Target, a MarR-family DNA-binding transcriptional regulator from Streptococcus gallolyticus: MHNNIQEYLDTHLVFSIKKLDRALDKFMEKYFQKLGLTPSYAIILTILNKENGKIQKDIAELLCITPPTLTRLIEKLTYKGYVQIISEGRTKRIYLTDKAREIMPEIQKAFHESKQHLEKLIKNDNTNNLVVELNKITKNIH

Starting design, an 87-residue minibinder: GKEELIKEVKRLYKKASKLVNKVIKKAKGKNRKRAERLKRVLEYWYDRFDQEADYATEEELREFVNIMRGLLKLIKRLEKKVKKGNQ

Backbone model:
């Protein structure tokens, strides 16, 4: 029974991706806990470093998370002093503060080092192909 | 249950946060850097808890409680060193 169940689960893309997602959360702990920021906060700040003043709705779409989830993250980032919200009618644009700019090099280092370590674990030649295939799958799912 | 575990994480965080900030104000040199690092680790784990609590299992919530207890213990140890070593 147990061997059959594990074999069954291992053939399913959905379960395999969920297991990988949890494993990646644990993998990222050592890179981000010393910054005092979770990867969820850090990726939002990284997006804004590339395009400051991005619309909150568009950030949620880019990250594939719900608008209420992003609203909560942005409120916490605002409270922490990393971003500010400027409302233009119904749209909300999100801007980095100087505090966010000061920590950005450490965020970039954490993402860079974690990416390099993960590529070594995956035996690097396959990583780019895997990323492309995962993104294709995401686009094809409605 | 889950509600009690959530309340315990929040209680431990408030206690640890107040203490680590007090230690940072008093600490100098190496000990201040250690206190600042402990504060960053504390904030990371509380943010993880805040982001995950709504769908966390009881076991996961117990893990958060244990993490907060461990961090509080480390901060208390550093507080003792700062009181002895800053003179």
């Amino acid at each position: 029974m147990h061997n059959n169940i594990q074999e069954y689960l291992d053939t399913h893309l959905v379960f395999s991706i969920k297991k990988l997602d949890r494993a990646l959360d644990k993998f990222m702990e050592k890179y981000f806990q010393k910054l005092g920021l979770t990867p969820s906060y850090a990726i939002i700040l990284t997006i804004l470093n590339k395009e400051n003043g991005k619309i909150q709705k568009d950030i949620a779409e880019l990250l594939c998370i719900t608008p209420p989830t992003l609203t909560r993250l942005i409120e916490k980032l605002t409270y922490k002093g990393y971003v500010q919200i400027i409302s233009e009618g119904r749209t909300k644009r999100i801007y980095l503060t100087d505090k966010a700019r000061e920590i950005m090099p450490e965020i970039q280092k954490a993402f860079h080092e974690s990416k390099q370590h993960l590529e070594k674990l995956i035996k690097n030649d396959n990583t780019n192909n895997l990323v492309v295939e995962l993104n294709k799958i995401t686009k094809n799912i409605h | 249950g889950k509600e009690e575990l959530i309340k315990e994480v929040k209680r431990l965080y408030k206690k640890a946060s107040k203490l680590v900030n007090k230690v940072i104000k008093k600490a100098k040199g190496k000990n201040r850097k250690r206190a600042e690092r402990l504060k960053r680790v504390l904030e990371y784990w509380y943010d993880r808890f805040d982001q995950e609590a709504d769908y966390a299992t009881e076991e996961e919530l117990r893990e958060f409680v244990n993490i907060m207890r461990g961090l509080l213990k480390l901060i208390k140890r550093l507080e003792k060193k700062v009181k002895k070593g800053n003179q």

The site centered on target residues E29 to Y41, which ran from one helix through a short loop (G36, L37, T38) into the next, with the basic target residues R72, K76 and K80 alongside. The binder engaged this surface through its second helix. All structures and outcomes described here came from computation, and no affinity was measured. Substitutions always refer to the binder, and each mutant was compared with the baseline, the best design up to that point.

## Mutant 1

R40K/E43R/Y44R/Q51H was predicted to be strongly deleterious. In the starting design, binder R40 hydrogen-bonded to the backbone of target K34, E43 paired with target K80, and Q51 hydrogen-bonded to target T38. Binder Y44 lay across target E29, F32, Q33 and the loop. The mutant could not be placed reliably; added positive charge near target lysines and loss of the aromatic ring were both plausible causes.

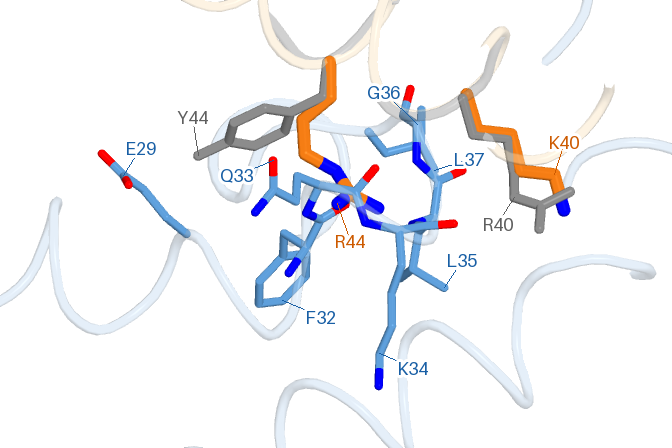
Y44R and R40K overlaid on the earlier pose near target F32, Q33 and K34, with old side chains gray, new ones orange and target residues blue. These views use one predicted model apiece and draw its polar contacts as dashes; the description keeps to bonds found in a majority of the models.

## Mutant 2

Predicted affinity was lower for Y44D/R48M. Binder R48 had formed a salt bridge with target E29 and rested against target T38. No dependable pose emerged, but methionine cannot form that bridge, and aspartate would bring a negative charge toward the same glutamate.

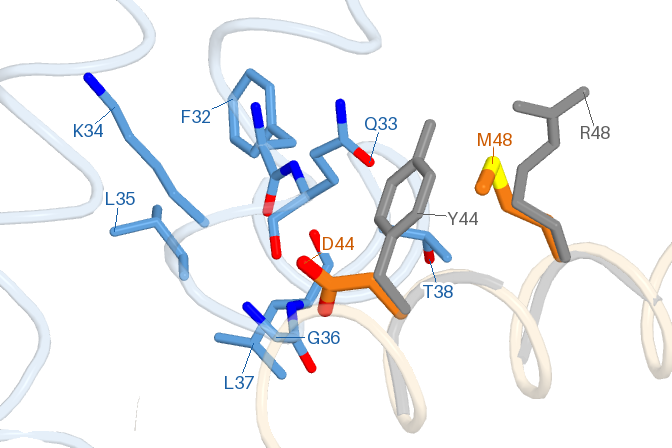
Y44D and R48M superimposed on the earlier pose beside target F32, Q33 and T38.

## Mutant 3

The calculation strongly disfavored V41T/Y44E. Binder V41 and Y44 had both leaned on target Q33. Making them more polar may have weakened this packing, although the mutant's orientation was too uncertain to confirm it.

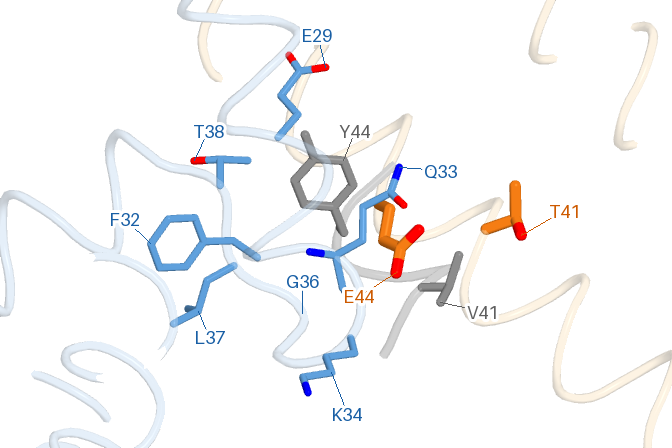
Y44E and V41T with target E29, F32 and Q33.

## Mutant 4

R40Q/Y44M was predicted to impair binding severely, and no convincing complex was found. Besides its hydrogen bond, binder R40 had stretched along target K34, L35 and G36. Glutamine has less reach, and methionine lacks the flat face of tyrosine, so either substitution could have loosened the hold on the helix end.

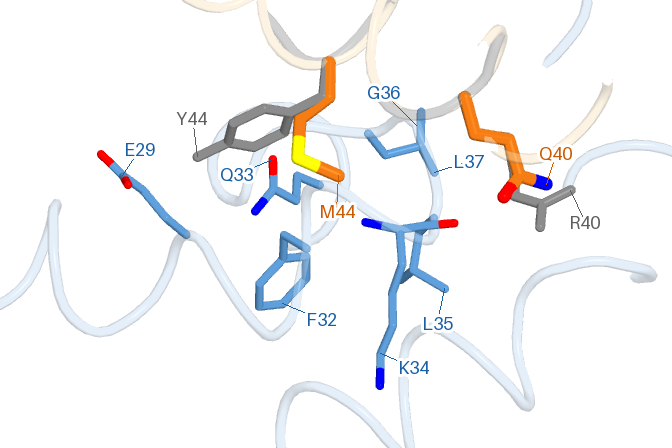
Y44M and R40Q mapped onto the earlier pose near target F32, K34 and L35.

## Mutant 5

W45H/Q51E was predicted to be beneficial and became the baseline. Binder H45 kept the tryptophan's hydrogen bond to target Q33 and added one to target E29. Binder E51 kept the hydrogen bond to target T38 and gained one to target S40, while losing contact with target L73. A carboxylate often suits hydroxyl groups at the start of a helix, as these were. Binder R48 also moved its salt bridge from target E29 to target D25. The richer polar network probably helped, but neither substitution was tested alone.

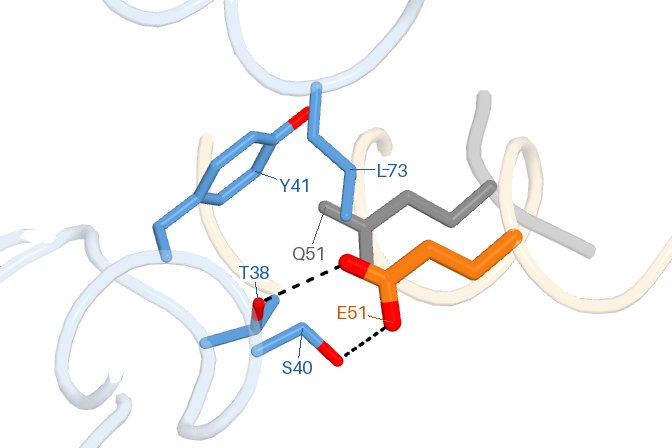
Q51E with target T38, S40, Y41 and L73.

## Mutant 6

Y44L/D50P was predicted to be highly damaging. Binder D50 had formed salt bridges with target R72 and K76. Proline removed that charge and may have distorted helix 2, while leucine removed the ring at position 44. The model gave no trustworthy arrangement in which to examine these effects.

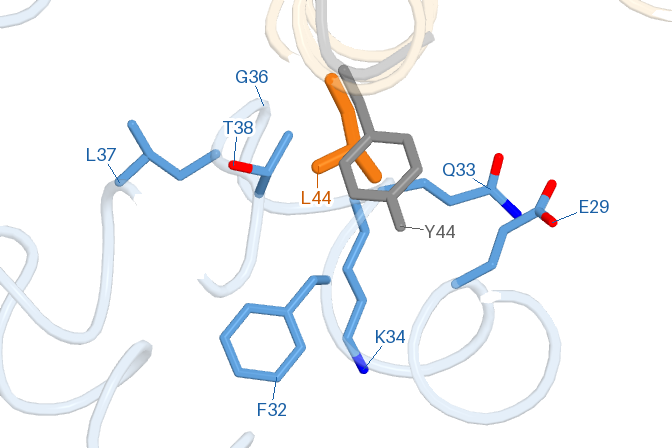
Y44L overlaid on the earlier pose beside target E29, F32 and Q33.

## Mutant 7

D50E/E60D was predicted to be neutral, so the baseline stood. Binder E50 retained the salt bridge to target K76 but not that to target R72. On binder helix 3, D60 paired with target R22 just as E60 had. Charge seemed to matter more than length at both positions.

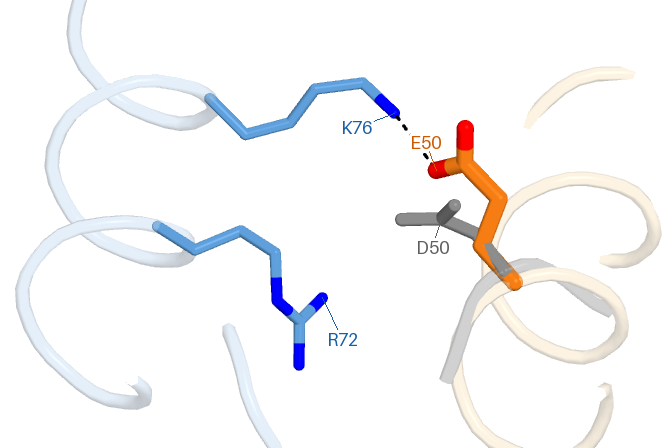
D50E with target R72 and K76.

## Mutant 8

Predicted affinity was much lower for R40Y/D47M, which had no well-defined binding mode. Binder D47 had touched target Y41 and paired with target K76 and K80. Methionine could not complement those lysines, and tyrosine may have been unable to reproduce the arginine's bond to the target backbone.

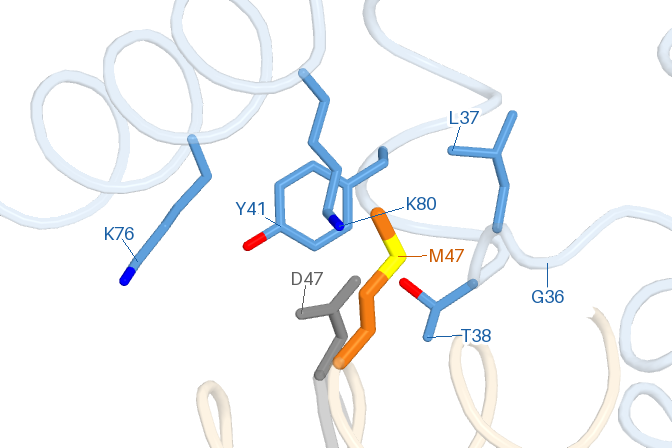
D47M with target Y41, K76 and K80.

## Mutant 9

Y44L/E60D was strongly disfavored by the calculation, and the binder's placement became uncertain. Because E60D had been tolerated in mutant 7, Y44L was the likely cause. Hydrophobicity alone apparently could not replace the tyrosine's broad contact with target F32 and its neighbors.

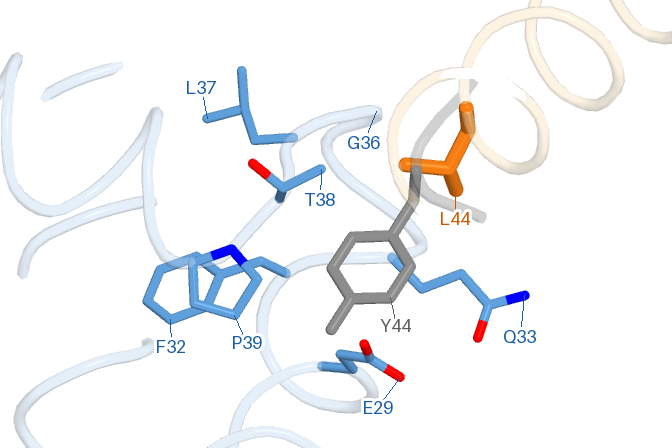
Y44L with target F32, Q33, L37 and T38.

## Mutant 10

Y44K/E60M was predicted to be severely deleterious. It exchanged the rigid ring for a flexible cation and removed the acidic partner of target R22. Either loss may have contributed, as no reliable new contacts could be assigned.

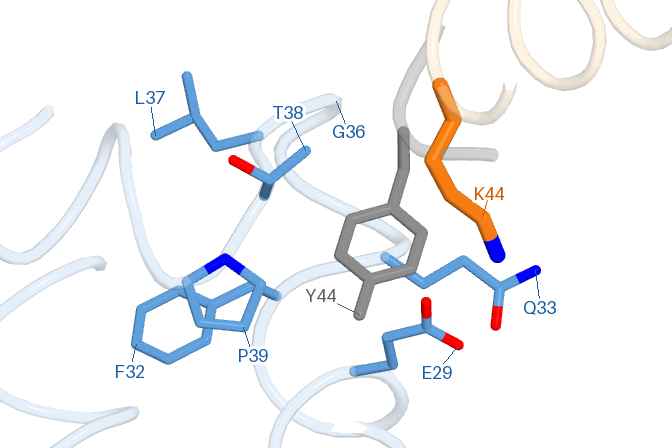
Y44K with target E29, F32 and Q33.

## Mutant 11

R37Y/E43I was predicted to improve binding and was carried forward with W45H/Q51E. Binder R37 had made no persistent contact, whereas Y37 rested against target K34, plausibly a better neighbor for a ring than for another cation. Binder I43 gave up the salt bridge to target K80 and only grazed that lysine and target G36, while binder Y44 lost its contact with target G36. The bridge was thus dispensable in this combination, though the source of the gain was not isolated.

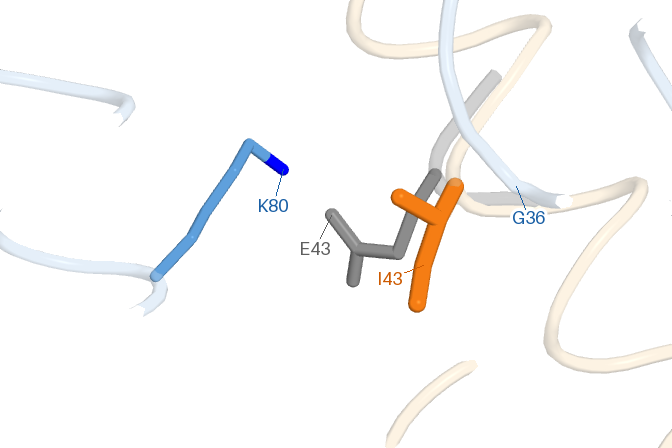
E43I with target G36 and K80.

## Mutant 12

For Y44T/R48Y, predicted affinity was far lower, and the complex was poorly defined. Threonine was probably too small to cover the surface around target F32, and a tyrosine at binder position 48 could not keep the salt bridge to target D25.

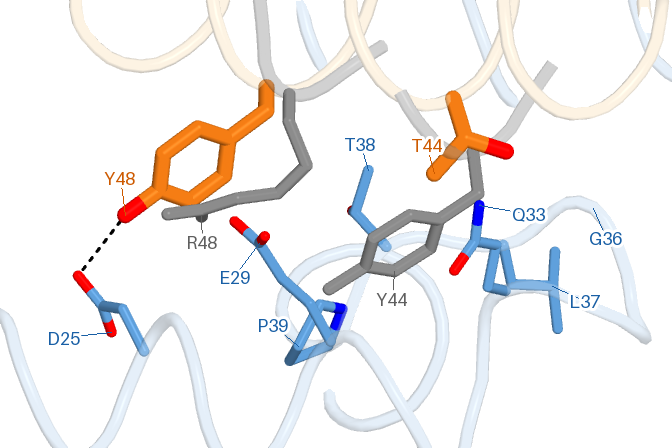
Y44T and R48Y with target D25, E29 and T38.

## Mutant 13

Y44F/E51F was predicted to be very damaging, with no credible pose. Y44F removed only a hydroxyl, but E51F put a bulky nonpolar group where the binder had hydrogen-bonded to target T38 and S40. Whether phenylalanine alone would serve at position 44 therefore remained open.

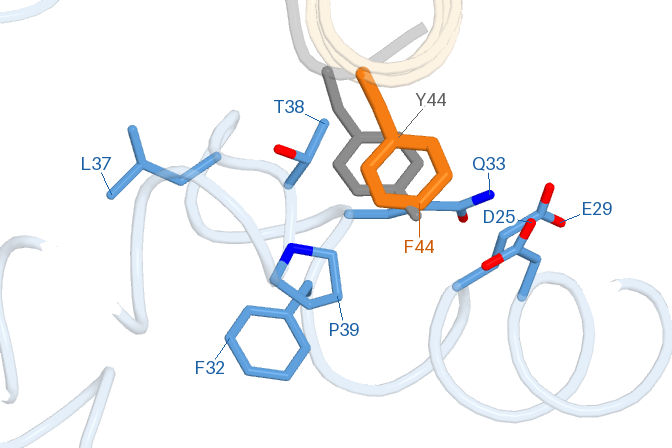
Y44F with target E29, F32, Q33 and T38.

## Mutant 14

The calculation heavily disfavored Y44Q/E60F. The mutant's contacts could not be established, but it lacked both the aromatic face that had met target F32 and the charge that had paired with target R22.

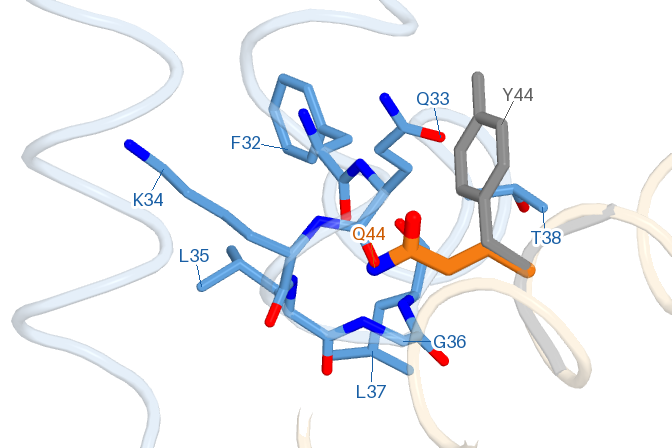
Y44Q superimposed on the earlier pose near target F32, Q33 and L37.

## Mutant 15

R48L/D50L was predicted to impair binding greatly. Binder L48 lost the salt bridge to target D25 and merely brushed target T38. Binder L50 lost the bridges to target R72 and K76 and a backbone hydrogen bond with the former, keeping only a glancing contact with the latter. With binder Y44 unchanged, this suggested that charge pairing mattered in its own right.

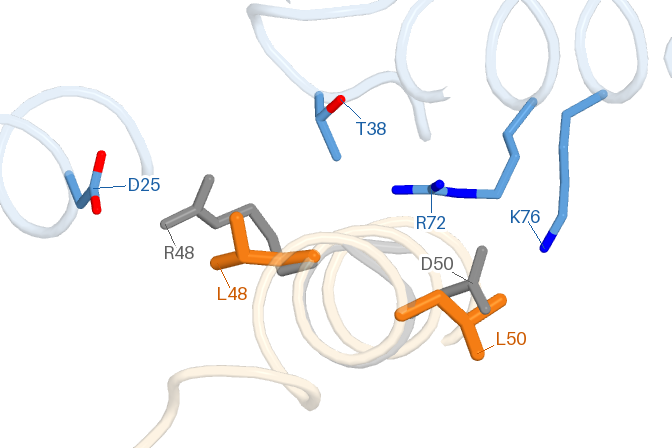
R48L and D50L with target D25, T38, R72 and K76.

## Mutant 16

R48T/E60F was predicted to be markedly deleterious. Binder T48 scarcely reached target T38 and no longer engaged target D25. Binder F60 still lay against target R22, but without a salt bridge. The remaining packing apparently could not compensate for the lost charges.

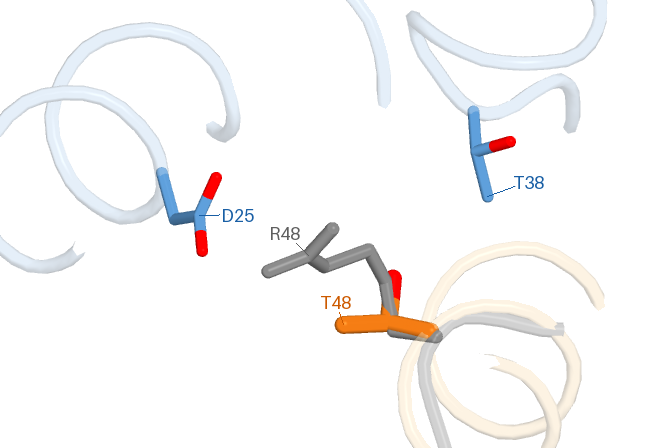
R48T with target D25 and T38.

## Mutant 17

K28R/A53V/Y55H/Q87N was predicted to be advantageous and became the baseline. Binder position 53 lay in helix 2 and the others in loops. None contacted the target consistently before or after substitution, so the contacts did not explain the gain.

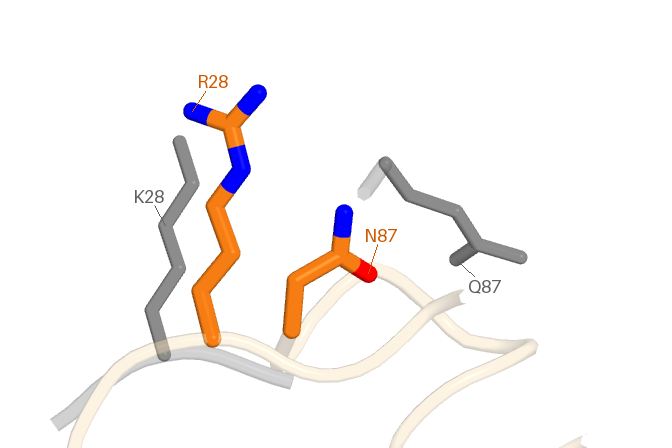
K28R and Q87N, with no target residue near enough to be drawn.

## Final design and target preferences

Mutant 17 was the best design overall, carrying K28R/R37Y/E43I/W45H/Q51E/A53V/Y55H/Q87N. Its interface was modelled with confidence, and its predicted binding was far better than that of the starting design.

Final sequence: GKEELIKEVKRLYKKASKLVNKVIKKARGKNRKRAEYLKRVLIYHYDRFDEEVDHATEEELREFVNIMRGLLKLIKRLEKKVKKGNN

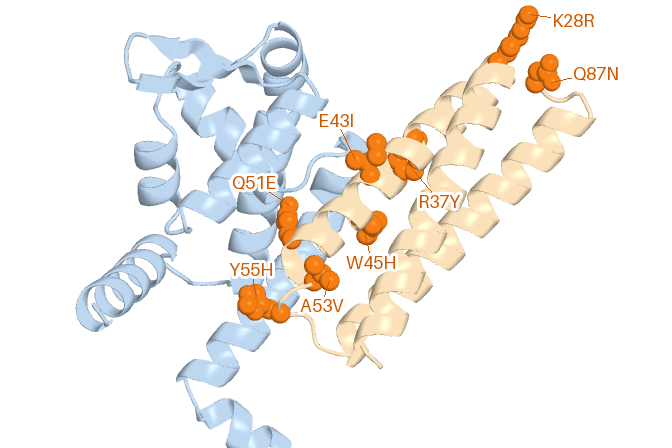
The final complex, with the target pale blue, the binder pale orange and side chains that differ from the start as orange spheres.

The predictions favored a binder helix with tyrosine at position 44, spread over target E29, F32, Q33, L37 and T38. Every mutant that replaced it fared worse, although each also carried at least one other substitution. Beside it, binder Y37, R40 and V41 covered the end of the target helix, with the arginine bonding to the backbone of target K34. Hydrogen-bonding side chains were favored at binder positions 45 and 51: histidine for target E29 and Q33, and glutamate for target T38 and S40.

Around this center, the calculation preferred complementary charges: binder D47 opposite target K80, binder R48 opposite target D25, and acids at binder positions 50 and 60 opposite target R72/K76 and R22, respectively. Binder E63 also paired with target K26 in the final model. Exchanging one acid for another at positions 50 and 60 was tolerated, and position 43 did not need a charge alongside Y37. The predictions argued against nonaromatic residues at position 44, and against combinations that stripped the charges from binder positions 40, 47, 48, 50, 51 or 60.